The target was the SCP2 sterol-binding domain-containing protein from Aquidulcibacter sp.

Its sequence, as modelled: MAYRRNTIASVPFASLEWGKALMERLNLNTAYARLAATWQGAVLFQDTETCRFLWLDIYEGKCRDVAAWTSTGDPATRDAPFVFRARTAVWRRLCEGTLHPTTALATRQLKVTGNMLQVMRYAQATVAMVKSAQEVSTSWT

The starting nanobody, numbered sequentially rather than by an antibody scheme: QVQLVESGGGLVQAGGSLRLSCAASGSDLGVILYGWYRQAPGKQRELVAAIAVDDEIDYADSVKGRFTLSRDNAKNTVYLQMNSLKPEDTAVYYCNVLAYYRYWGQGTQVTVSS

Structure prediction before any mutation:
């Protein structure tokens, strides 16, 4: 049974189901595995409008676990050395492919908190991750 | 197209200081980060300092407290102030800009004598 033909039901952005779908796509993405081969550390995504958080346990080119929650609290409530923040419309455009991740960062539509050496070193891995996110059938309401 | 020109390298005694500069030229970069890499003979290139366009800065542990990265937006230039230099800081230093593409300078030699 082909996954795409029989599982096109959309899932809410940054939900646990969305995070699991992203994890599956990332772990099949050989370009991501190569670009993130030396990365160790969790990544946190925050939608600043819906207060949704998606946490990814990234280790040496693999996503090993995901968690998702909503909170008005500090994103540091789950340990993540790397936090990406954006409004819902920005996340939508990134996932739909109408906004490139480097453009979003340069114009500050997508904000990053974390070690700038890691941002510098792994920028192409971030682009590859967004390409995997674009493969997830996503609901925006 | 972006060009990066490094300058300020040279020979200095241990404990001394040098100031490297990297001047960027070109149009419409969409810069995310500026950084300095270094490569010592026989070693892999390592990233030692990076500054974001919102001025958030991080340093490698080996240079933290001794090196200071700064920007001059009017000149499209970043500076690396290197103090308390050690012989192990000897390397070719490369400016790198992360934008839509990644751009490299030609490198400037820093030699620290004992």
């Amino acid at each position: 049974m082909a996954y795409r033909r029989n599982t096109i039901a959309s899932v809410p952005f940054a939900s646990l189901e969305w995070g699991k779908a992203l994890m599956e796509r990332l772990n099949l993405n050989t370009a991501y595995a190569r670009l993130a081969a030396t990365w160790q550390g969790a990544v946190l995504f925050q939608d600043t409008e819906t207060c949704r958080f998606l946490w990814l346990d990234i280790y040496e080119g693999k996503c090993r676990d995901v968690a998702a929650w909503t909170s008005t609290g500090d994103p540091a409530t789950r340990d993540a050395p790397f936090v990406f923040r954006a409004r819902t419309a920005v996340w939508r455009r990134l996932c739909e492919g109408t906004l490139h991740p480097t453009t979003a960062l340069a114009t500050r539509q997508l904000k990053v908190t974390g070690n700038m050496l890691q941002v510098m070193r792994y920028a192409q891995a971030t682009v590859a991750m967004v390409k995997s996110a674009q493969e997830v059938s996503t609901s925006w309401t | 197209q972006v060009q990066l020109v490094e300058s300020g390298g040279g020979l200095v005694q241990a404990g001394g200081s040098l100031r490297l500069s990297c001047a960027a030229s070109g149009s419409d970069l969409g810069v995310i980060l500026y950084g300095w890499y270094r490569q010592a003979p026989g070693k892999q290139r390592e990233l030692v300092a990076a500054i974001a366009v919102d001025d958030e800065i991080d340093y490698a542990d080996s240079v933290k407290g001794r090196f200071t990265l700064s920007r001059d937006n009017a000149k499209n230039t970043v500076y690396l102030q290197m103090n308390s230099l050690k012989p192990e800081d000897t390397a070719v230093y490369y400016c790198n800009v992360l934008a839509y593409y990644r751009y490299w300078g030609q490198g400037t030699q820093v030699t620290v004598s004992s």

Every structure and binding outcome here was predicted, with no laboratory measurement behind it.

## Trial 1: Y100F

We begin in the binder's CDR3, where Tyr100 rested against His100, in a loop of the target. Y100F removed its hydroxyl group, and the variant came out about level with the starting design in the prediction. Phe100 still lay against the histidine, which suggested that the hydroxyl added little. The edit was not kept.

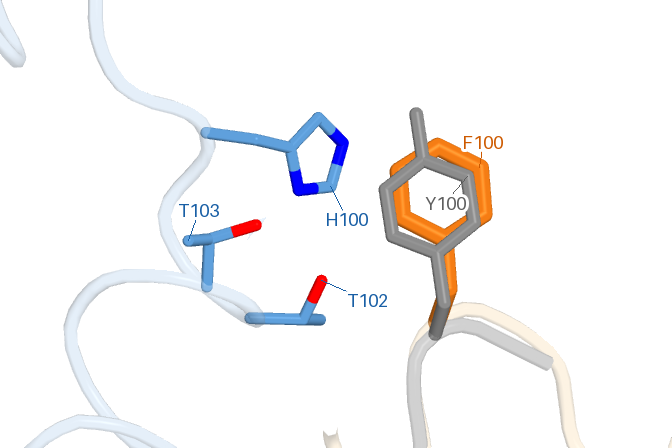
Y100F, with the old side chain in gray, the new one in orange, and target His100, Thr102 and Thr103 in blue. The close-ups each come from a single predicted structure, whose polar contacts are dashed; the discussion ignores those that don't recur across predictions.

## Trial 2: L98H

Nearby in CDR3, Leu98 touched Met120 and Ala123 on a target helix. L98H put a polar ring there. In the prediction, this fell far behind the starting design and was dropped. No reliable binding pose emerged, so we can only infer that histidine was a poor partner for those two nonpolar side chains.

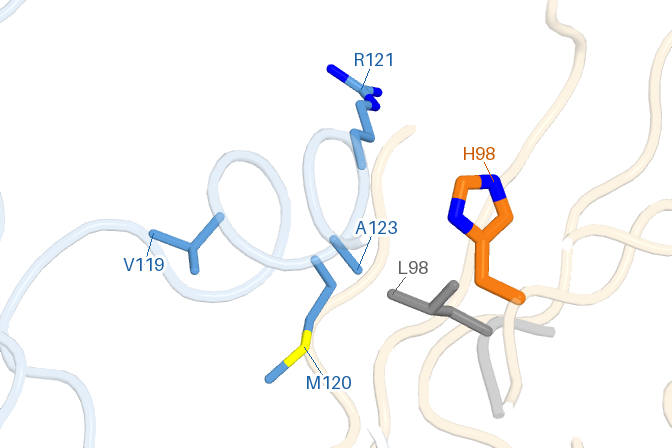
L98H beside target Val119, Met120, Arg121 and Ala123.

## Trial 3: D58L

Now to CDR2. D58L replaced an aspartate that lay against target Asn115 and Met116 and hydrogen-bonded to the Met116 backbone. The variant came out far behind in the prediction, and could not be placed on the target with confidence. A leucine side chain cannot make that hydrogen bond, which was probably the trouble. Asp58 stayed.

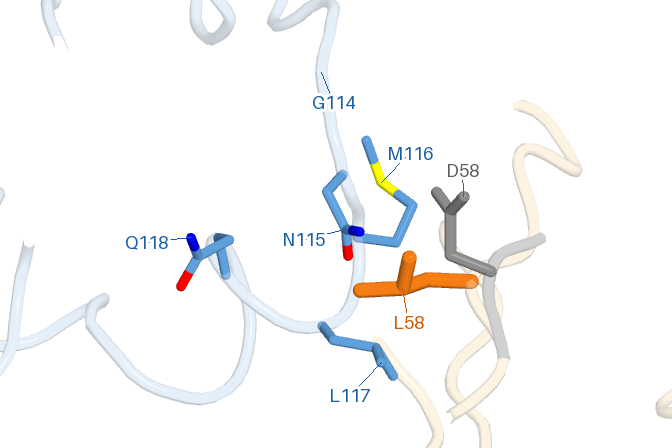
D58L laid onto the earlier design's pose, near target Asn115, Met116 and Leu117.

## Trial 4: L33N

In CDR1, Leu33 nestled against target Met116, Val119 and Met120. L33N kept roughly the same size while making the side chain polar. The prediction put it far behind the starting design, with no dependable pose. An amide against this greasy patch would likely give up water without finding hydrogen-bond partners in return. The leucine was retained.

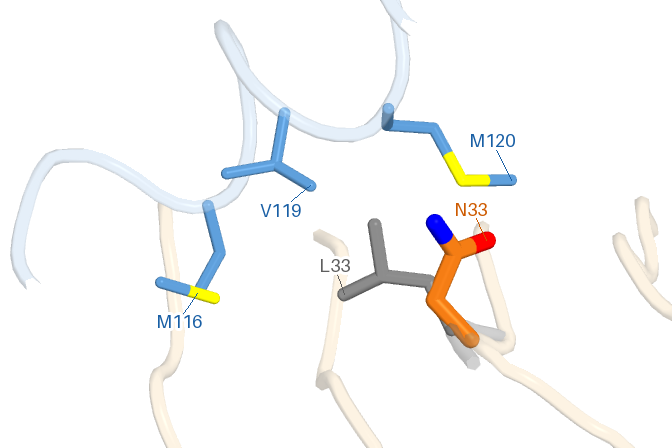
L33N superimposed on the earlier pose, with target Met116, Val119 and Met120.

## Trial 5: R102D

The binder's Arg102, in CDR3, hydrogen-bonded to the backbone of target Met120. R102D shortened the side chain and reversed its charge. It landed far behind in the prediction and was discarded. There was no trustworthy complex to inspect, but chemistry offered a plausible reason: arginine can donate a hydrogen bond to a backbone carbonyl, and a charged aspartate cannot.

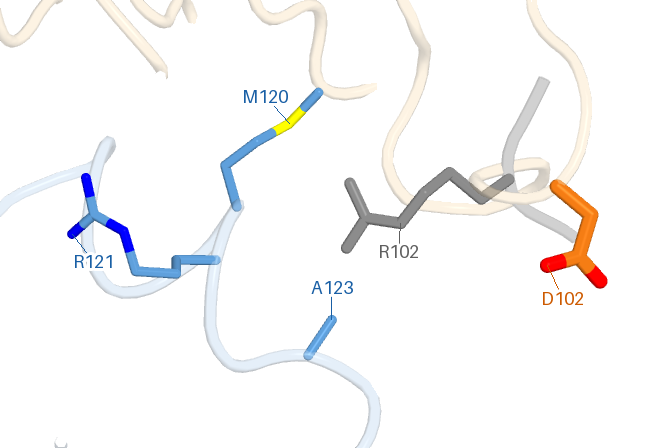
R102D placed on the earlier pose, beside target Met120, Arg121 and Ala123.

## Trial 6: Y34T

What about a residue that only grazed the target? Y34T swapped CDR1's Tyr34, which brushed target Met120, for a smaller threonine. This came out far behind in the prediction, without a convincing pose, so Tyr34 remained. Such a faint contact did not explain the loss; perhaps the ring supported the nanobody's own binding loops.

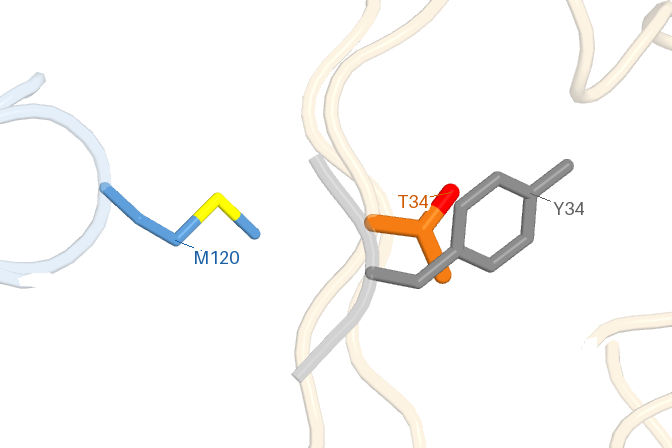
Y34T next to target Met120.

## Trial 7: A50W

Ala50 in CDR2 sat against target Met116 and Leu117, and A50W exchanged its methyl group for the largest side chain available. In the prediction, the variant trailed far behind the starting design. Its placement was uncertain, but the likely reading was that tryptophan had no room where the two proteins met so closely. The alanine stayed.

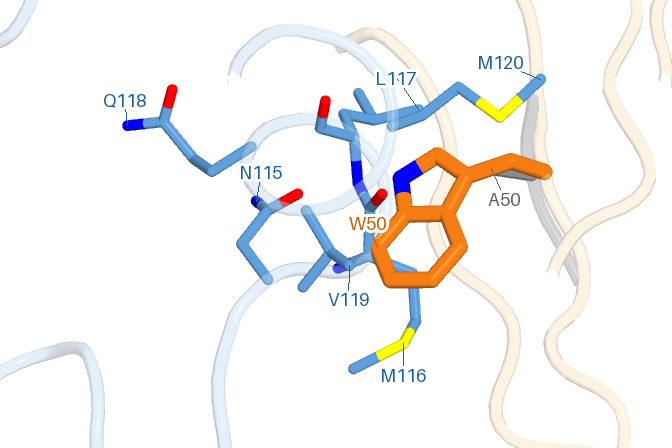
A50W overlaid on the earlier pose, with target residues Asn115 through Met120.

## Trial 8: D54E

CDR2's Asp54 touched Arg108, in a target loop, and formed a salt bridge with it. D54E lengthened the acid by one carbon. The result was essentially a tie in the prediction. Glu54 kept the contact but lost the salt bridge, hinting that this charge pair was worth little. The starting design remained the best design so far.

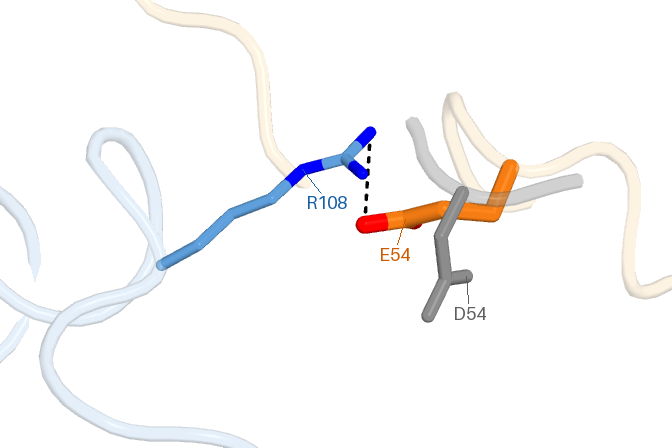
D54E alongside target Arg108.

## Trial 9: E56R

Two positions along, Glu56 leaned on target Met116. E56R turned its negative charge positive, and the variant came out ahead in the prediction. Arg56 preserved the Met116 contact and added a hydrogen bond to the backbone of Val112, on a target strand. Its longer reach and ability to donate hydrogen bonds probably accounted for the gain. This became the best design so far, and E56R was carried forward.

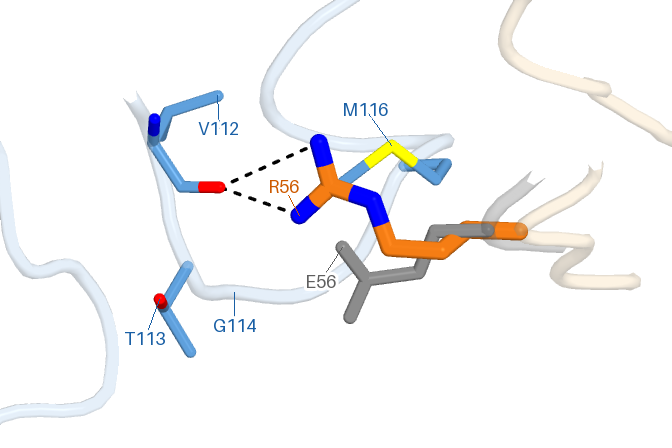
E56R with target Val112, Thr113, Gly114 and Met116.

## Trial 10: G30P

Back in CDR1, Gly30 scarcely reached target Ala106. G30P replaced the most flexible residue with the most constrained. The prediction left it roughly even with the best design so far. Pro30 did settle against Ala106, but that small extra contact apparently bought little, and the edit was set aside.

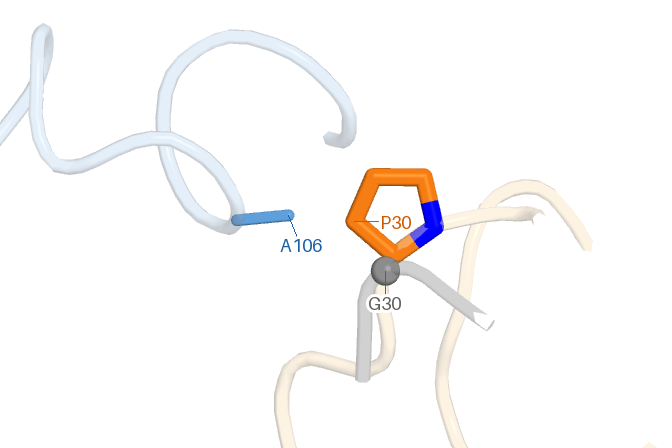
G30P near target Ala106.

## Trial 11: L98N

L98N returned to the CDR3 leucine that touched target Met120 and Ala123, this time with a small amide. It came out behind in the prediction and was not adopted. Asn98 still touched Met120 and hydrogen-bonded to its backbone, and the binder's Ala50 now reached Met120 too, but the Ala123 contact was gone. Taken with the histidine result, this suggested that leucine's nonpolar fit mattered more here than an added polar bond.

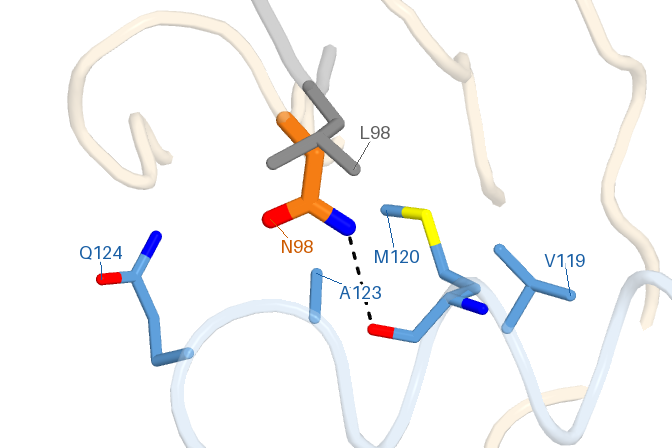
L98N among target Val119, Met120, Ala123 and Gln124.

## Trial 12: V53I

Val53 in CDR2 made only glancing contact with target Arg108. V53I added one carbon, and the design moved neither clearly ahead nor behind in the prediction. Ile53 skimmed both Ala106 and Arg108 on the target, presumably too lightly to matter. Valine stayed in place.

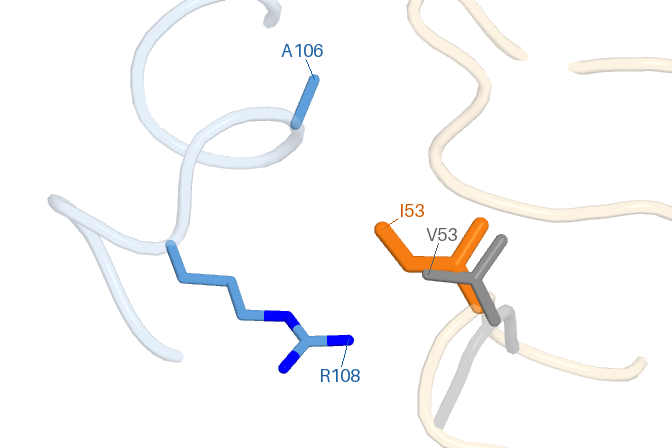
V53I beside target Ala106 and Arg108.

## Trial 13: N96K

At the base of CDR3, Asn96 lay against target Met120. N96K introduced a longer, positively charged side chain. The prediction placed it far behind the best design so far, and it was dropped. Lys96 still touched Met120, and the binder's Tyr37 joined in. However, binder Ile32 lost target Thr102, and binder Arg102 lost its hydrogen bond to the Met120 backbone. Accommodating lysine seemed to have disturbed other parts of the interface.

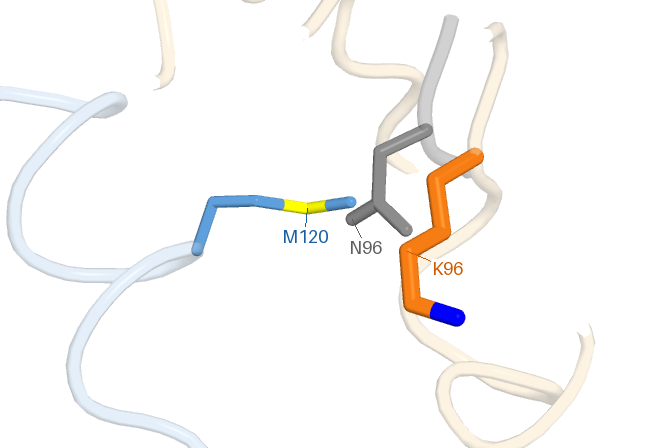
N96K next to target Met120.

## Trial 14: I32F

Ile32 in CDR1 contacted Thr102, Leu105 and Ala106 on a target helix. I32F put a larger, aromatic side chain there. In the prediction, this one came out ahead. Phe32 kept Leu105 and Ala106, gave up Thr102 and reached target Val119. Elsewhere, binder Leu98 picked up Thr102, while the backbones of binder Val53 and Ala99 hydrogen-bonded to target Arg108 and Thr102, respectively. The ring may have filled the hydrophobic space between the helices more fully and helped seat the neighbouring loops. The best design so far now carried I32F/E56R.

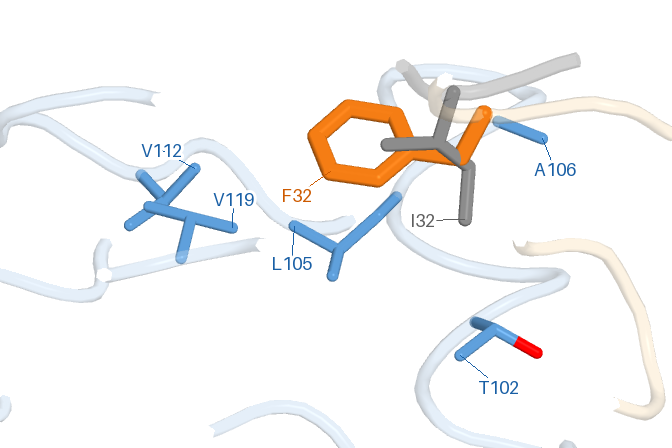
I32F with target Thr102, Leu105, Ala106, Val112 and Val119.

## Trial 15: L33I

Next door, L33I moved the branch point of the leucine facing target Met116, Val119 and Met120. The variant finished about level with the best design so far in the prediction. Ile33 touched the same residues. Recall asparagine at this position: together, the results suggested that hydrophobic character mattered more than exact shape. Leu33 was kept.

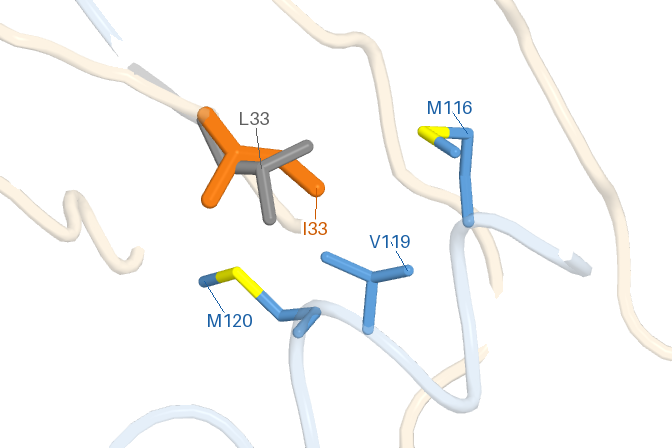
L33I beside target Met116, Val119 and Met120.

## Trial 16: Y100E

Y100E replaced the CDR3 tyrosine resting on target His100 with a flexible acid. The prediction showed little difference, and the edit was not carried forward. Glu100 maintained the histidine contact, and binder Phe32 gained target Val112. Meanwhile, binder Val53 lost its bond to target Arg108, and binder Leu98 lost target Thr102. Those shifts may have offset one another. With phenylalanine also tolerated, this position looked permissive.

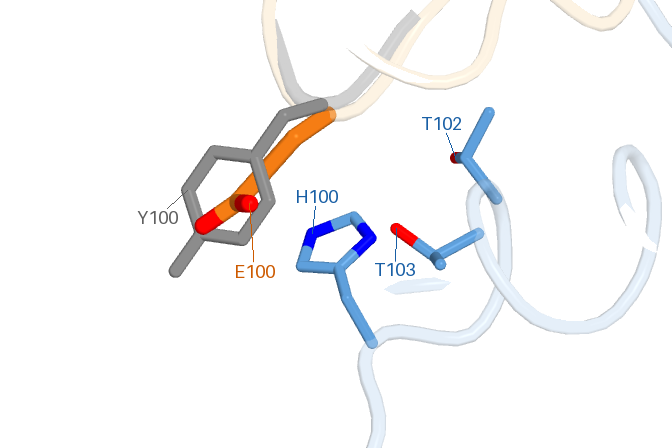
Y100E with target His100, Thr102 and Thr103.

## Trial 17: Y101G

CDR3's Tyr101 had no consistent contact with the target, and Y101G removed its side chain altogether. The variant came out behind in the prediction, so the tyrosine stayed. Gly101 just brushed target Gln124, and the hydrogen bond between the binder's Val53 backbone and target Arg108 disappeared. Local contacts did not explain this; glycine may have loosened CDR3 and shifted how the binder sat.

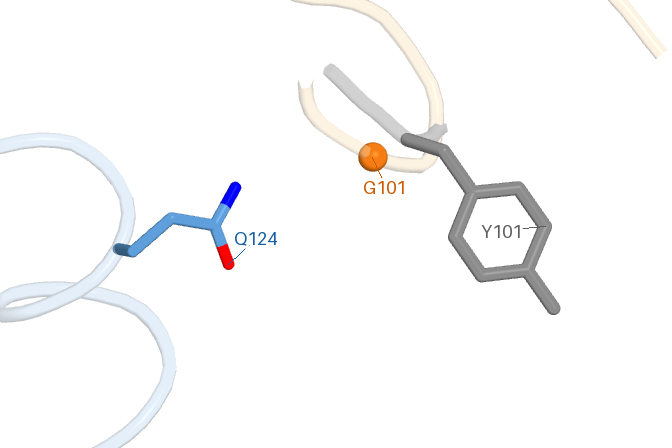
Y101G near target Gln124.

## What this target asked of a binder

The best design overall was I32F/E56R, which came out far ahead of the start in the prediction, with a confidently modelled interface.

Its sequence: QVQLVESGGGLVQAGGSLRLSCAASGSDLGVFLYGWYRQAPGKQRELVAAIAVDDRIDYADSVKGRFTLSRDNAKNTVYLQMNSLKPEDTAVYYCNVLAYYRYWGQGTQVTVSS

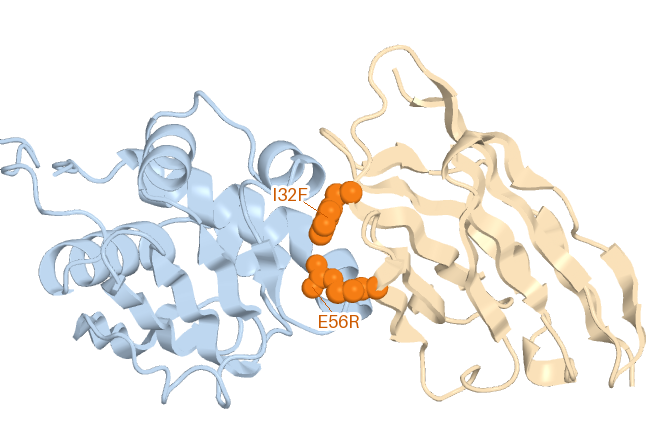
The whole final complex, with the target in pale blue, the binder in pale orange and the I32F/E56R side chains as orange spheres.

So what did the predictions favor? First, a close, largely nonpolar fit around target Met116, Leu117, Val119, Met120 and Ala123. On the binder, that meant leucine or isoleucine at 33, leucine at 98 and a small alanine at 50, with the untested framework residue Leu47 alongside. An aromatic Phe32 extended that surface from target Val119 to Leu105 and Ala106.

Second, they favored polar side chains able to reach the target's backbone: Arg56 to Val112, Asp58 to Met116 and Arg102 to Met120. Binder positions 30, 53, 54 and 100 were more forgiving, at least for the edits tried.

Finally, the predictions favored avoiding polar replacements at binder positions 33 and 98, bulk at 50, lysine in place of Asn96, and the loss of the hydrogen bonds from 58 and 102. They also favored keeping the binder's Tyr34 and Tyr101, however little those rings touched the target.